User: How can a nanobody grip a surface where greasy leucines and phenylalanines lie among charged arginines and polar asparagines? The target is a tail protein from Pseudomonadaceae.

Target sequence: MHASTSDKPLKVLTPVLAGSLRAFNDAARMLRRLEVRLNHFDPTGNRLTIDADSGRRLLQHRLVDGFTRSASAGSTKYTVQFMGVTLEWREAISYTRPEEWATTQH

Starting nanobody: QVQLVETGGGLVQPGGSLRLSCTASGFTFEEFFMYWVRQAPGKGLEWLSGINGGGDLTSYARSVKGRFTISRDNAKNTLYLQMNSLQPDDTAVYFCVKDVFDSRLGEGIDYWGQGTQVTVSS

Advisor: It has to cover nonpolar surface without stranding polar groups away from water or a partner. All structures and binding verdicts here are computed, not measured. Numbering is sequential along each chain, with no antibody scheme.

User: Is binding impaired by G55W?

Advisor: Yes, it is predicted to be impaired. Gly55, in the binder's CDR2 loop, has no steady target contact. The tryptophan variant yields no reliable pose, so contacts cannot explain the loss.

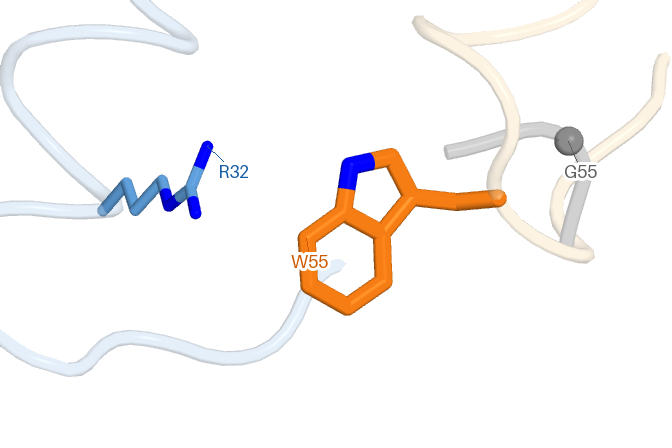
G55W laid onto the earlier pose near target Arg32, with the old side chain gray, the new orange and target residues blue. The close-ups each come from a single predicted structure, whose polar contacts are dashed; a bond that most other predictions lack is treated as absent in the text.

User: Is the version combining G55W and E107R a better binder than the current lead?

Advisor: No, it is predicted to be poorer than the starting design. Glu107 in CDR3 also lacks a steady partner, and reversing its charge alongside Trp55 still leaves the binder's placement uncertain.

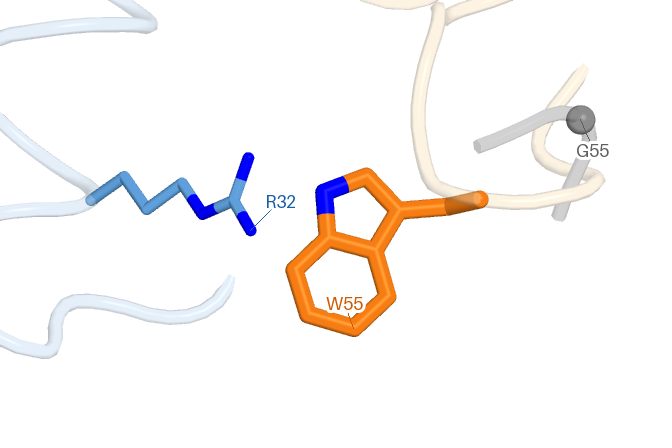
G55W from the double change, laid onto the earlier pose near target Arg32.

User: Does E31P cost anything in binding?

Advisor: Yes, predicted binding falls. Glu31 in CDR1 only grazes target Arg29, and the variant has no dependable pose. Proline may restrict the loop's backbone unfavorably.

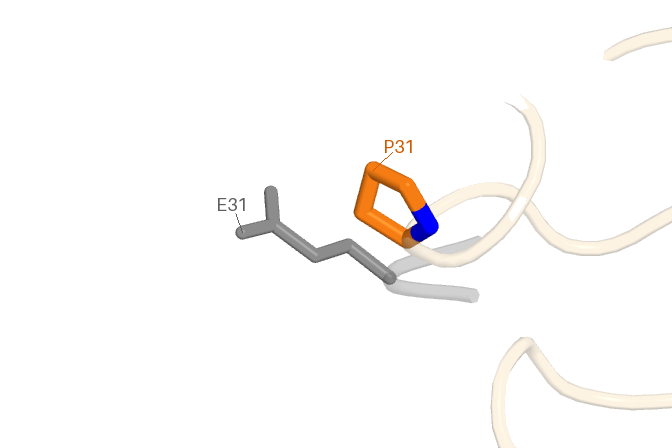
E31P, with no target residue close enough to draw.

User: Where does Y35I land relative to the current lead?

Advisor: Below it in the predictions. Tyr35 in CDR1 rests against target Leu21, whereas the isoleucine variant cannot be placed confidently. A shorter, branched side chain may lack the ring's reach.

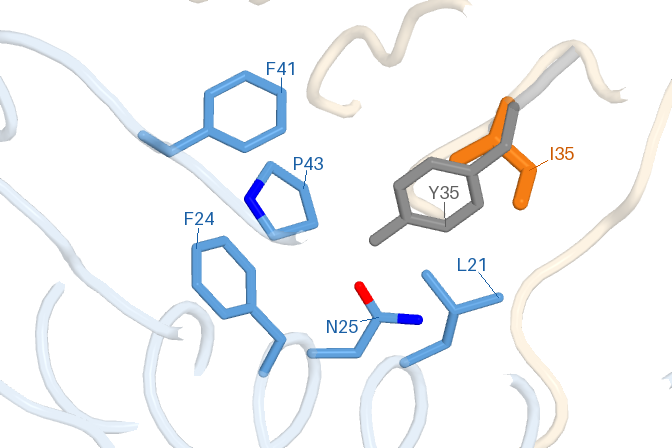
Y35I with target Leu21, Phe24, Asn25, Phe41 and Pro43.

User: Does F29S with G55W bind more tightly?

Advisor: Yes, far more tightly by prediction, and it becomes the current lead. The pose shifts. Where glycine had no partner, Trp55 lies against target Ala28, Arg32 and Leu38 and hydrogen-bonds to the Val36 backbone. Binder Phe32 gains target Ala28 and Arg32, while binder Phe33 gains target Phe24 but loses its backbone hydrogen bond to Asn25.

CDR1 position 29 makes no steady contact before or after. Since G55W alone fares worse, serine may let the loops accommodate the tryptophan, though F29S is never tested alone.

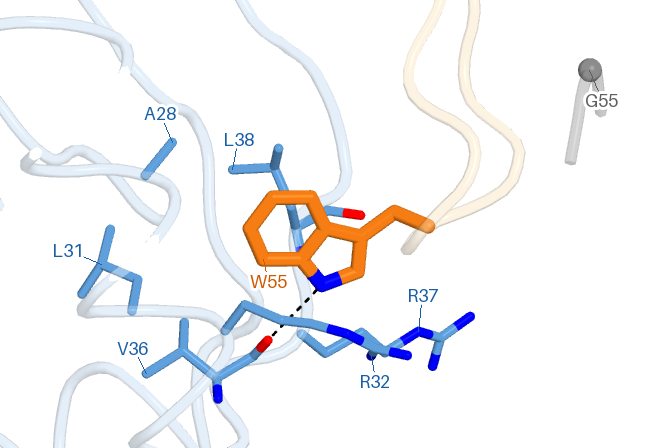
G55W, with the old binder laid onto the new pose, among target Ala28, Leu31, Arg32, Val36, Arg37 and Leu38.

User: Is binding impaired by W55M with D99P?

Advisor: Yes, severely, according to the predictions. Met55 keeps none of the tryptophan's contacts. In CDR3, Pro99 still touches target Asn25 but cannot form aspartate's salt bridge to Arg29. Binder Asp110 takes up that arginine in a shifted pose, while binder Tyr35 loses target Leu21 and Pro43. Either change could be responsible.

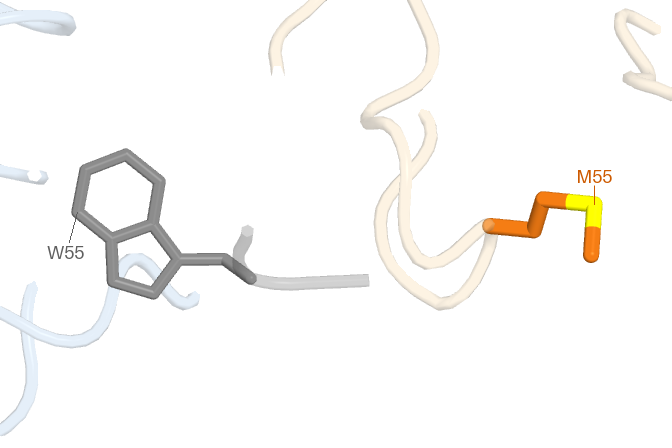
W55M, with the old binder laid onto the new pose and no target residue close enough to draw.

User: Do F32Y and Y35L together make a better binder?

Advisor: No, a poorer one is predicted. The pose moves, and CDR1 position 32 exchanges target Ala28, Arg29 and Arg32 for Asn25. Binder Leu35 keeps target Leu21 but loses tyrosine's contacts with Pro43 and Asn25, including a hydrogen bond that leucine's side chain cannot make.

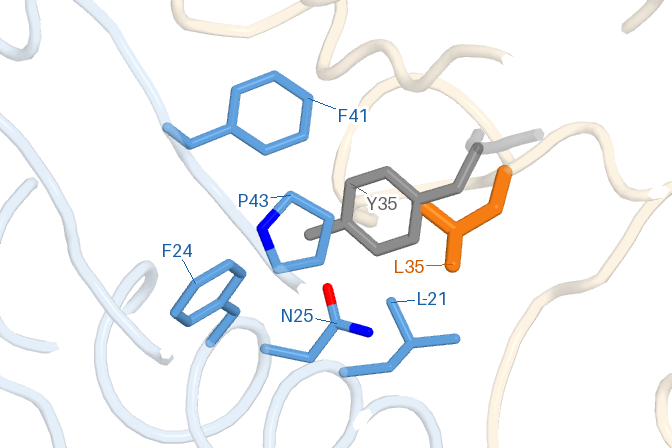
Y35L with target Leu21, Phe24, Asn25, Phe41 and Pro43.

User: Does S59G cost any binding?

Advisor: Yes, the predicted loss is large. Ser59 in CDR2 touches target Phe41 and hydrogen-bonds to its backbone and to His40. Glycine gives no trustworthy pose, suggesting that the small hydroxyl side chain helps anchor this target strand.

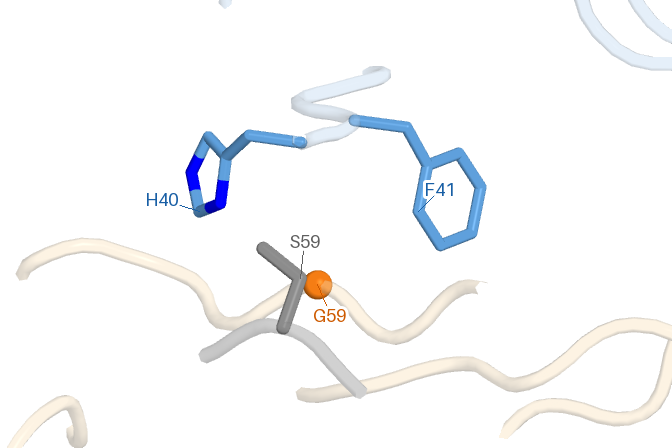
S59G beside target His40 and Phe41.

User: Where does F33N with W55D land?

Advisor: Far below the current lead in predicted binding, with no reliable pose. Phe33 in CDR1 sits against target Phe24, Asn25, Ala28 and Phe41. Replacing both it and Trp55 with small polar groups probably removes much of the nonpolar packing.

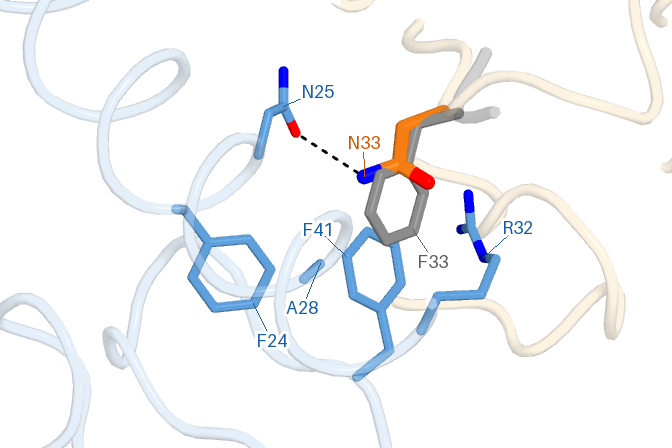
F33N among target Phe24, Asn25, Ala28, Arg32 and Phe41.

User: Does Y35S with G108D bind more tightly?

Advisor: No, modelled binding is much weaker, and the pose is uncertain. Serine is probably too short to span target Leu21, Asn25 and Pro43 as Tyr35 does. Aspartate may also disturb CDR3, where the Gly108 backbone hydrogen-bonds to target Arg22.

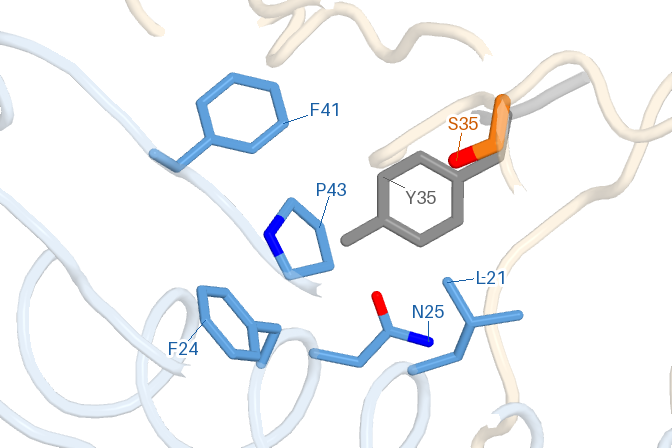
Y35S with target Leu21, Phe24, Asn25, Phe41 and Pro43.

User: Is binding impaired by G54E with W55E?

Advisor: Yes, the prediction is weaker binding. In CDR2, Glu54 replaces glycine's backbone hydrogen bond to target Arg32 with packing and a salt bridge, but Glu55 has no steady contact. The new charge pair apparently cannot make up for the missing ring.

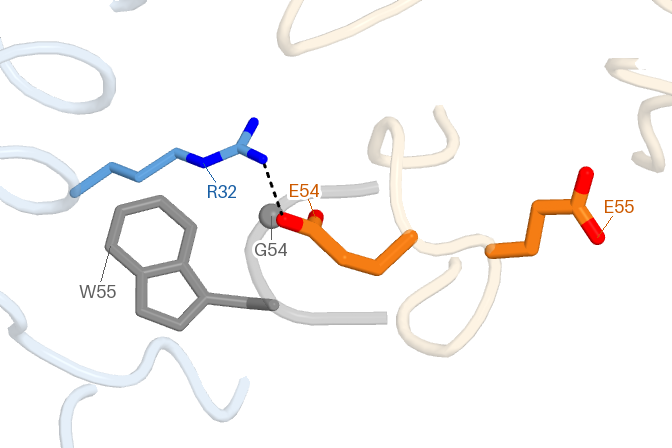
G54E and W55E near target Arg32, with the old binder laid onto the new pose.

User: Is the version with T58V and I109E a better binder?

Advisor: No, it is predicted to be far poorer. CDR2 position 58 only brushes target Phe41 either way, and CDR3 position 109 has no steady partner, so their contacts do not explain it. Elsewhere, binder Phe32, Leu45 and Gly54 lose contacts with target Arg29, Thr14 and Arg32, respectively.

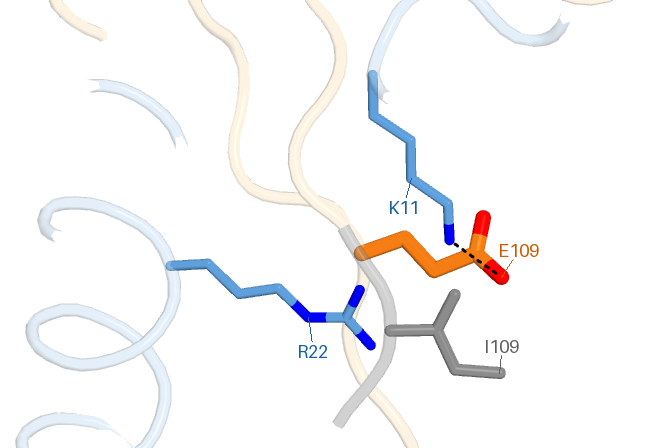
I109E near target Lys11 and Arg22.

User: Do W55L and D99S cost anything?

Advisor: Yes, much predicted binding is lost, and no dependable pose emerges. Leucine lacks the broad ring and NH group that Trp55 offers near target Val36, and serine cannot keep Asp99's salt bridge to target Arg29. Their effects cannot be separated here.

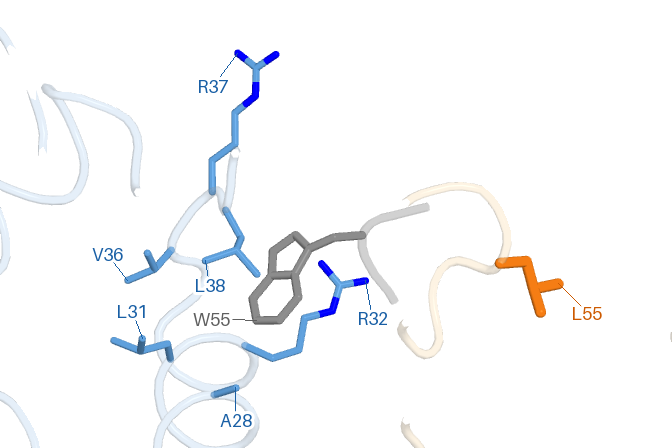
W55L laid onto the earlier pose, among target Ala28, Leu31, Arg32, Val36, Arg37 and Leu38.

User: Where does M34E land?

Advisor: Above the current lead in the predictions, so it is carried forward. Neither residue at this CDR1 position steadily touches the target, and framework Trp112 loses its contact with target Lys11. The contacts leave the gain unexplained.

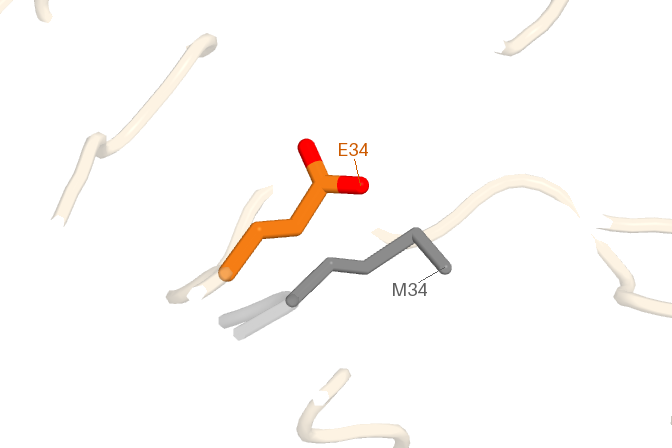
M34E, with no target residue close enough to draw.

User: Does E30T with G53L bind more tightly?

Advisor: Yes, tighter binding is predicted, and both changes join the current lead. Neither position, in CDR1 and CDR2 respectively, has a steady target contact before or after. However, binder Asn52 now meets target Phe41, and Trp55 reaches target Leu31, while binder Asp110 loses a hydrogen bond to the target Arg22 backbone. The pair may act by adjusting the loops.

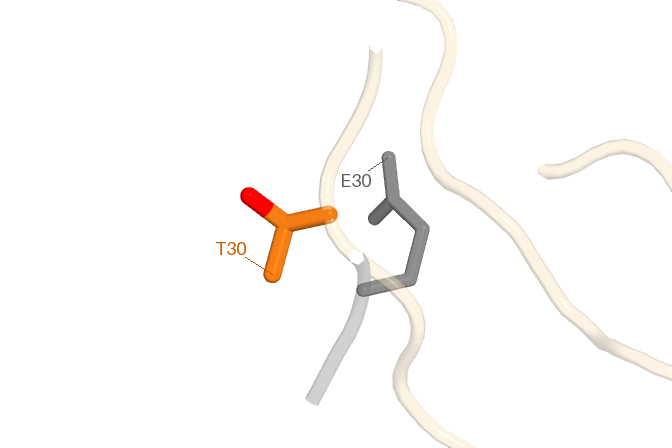
E30T, with no target residue close enough to draw.

User: Is binding impaired by F33T with W55Q?

Advisor: Yes, predicted binding drops sharply. Binder Thr33 only grazes target Asn25 and Arg32, giving up phenylalanine's packing. Binder Gln55 touches target Arg37 and Leu38 and hydrogen-bonds to the Val36 and Leu38 backbones, but loses Ala28, Leu31 and Arg32. The pose shifts, and binder Phe32 loses its helix contacts too. Added hydrogen bonds seem a poor substitute for the rings.

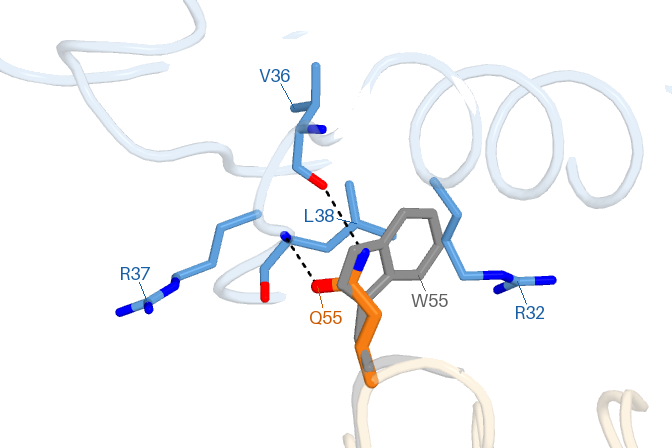
W55Q, with the old binder laid onto the new pose, near target Arg32, Val36, Arg37 and Leu38.

User: Which design comes out best overall?

Advisor: The one carrying F29S, E30T, M34E, G53L and G55W, which is predicted to bind far better than the start and has a confidently modelled interface.

Final sequence: QVQLVETGGGLVQPGGSLRLSCTASGFTSTEFFEYWVRQAPGKGLEWLSGINLGWDLTSYARSVKGRFTISRDNAKNTLYLQMNSLQPDDTAVYFCVKDVFDSRLGEGIDYWGQGTQVTVSS

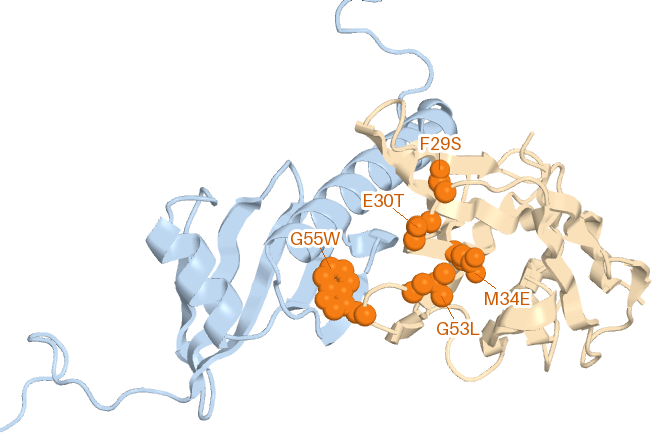
The final complex, with the target pale blue, the binder pale orange and side chains that differ from the start as orange spheres.

User: What does this target want from a binder?

Advisor: The predictions favor aromatic side chains along its helix. Binder Phe32 covers target Ala28, Arg29 and Arg32, since arginines offer packing surface as well as charge. Binder Phe33 meets target Phe24 and Phe41, and binder Tyr35 combines packing with a hydrogen bond to target Asn25. Binder Trp55 fits between target Leu31, Arg32 and Leu38, but is favored only in designs that also carry Ser29.

Around that core, the favored design places a small hydroxyl, Ser59, at the target Phe41 backbone, an acid, Asp99, at target Arg29, and the Gly54 backbone at target Arg32. Binder Leu57 and framework Leu45, Trp47 and Trp112 extend the nonpolar contact.

The predictions disfavor proline at binder position 31, glycine at 59, and variants that trade the core rings for smaller or charged side chains, although most of those trades come paired with another change. Loop positions without target contacts also need care, because changes there can move predicted binding either way.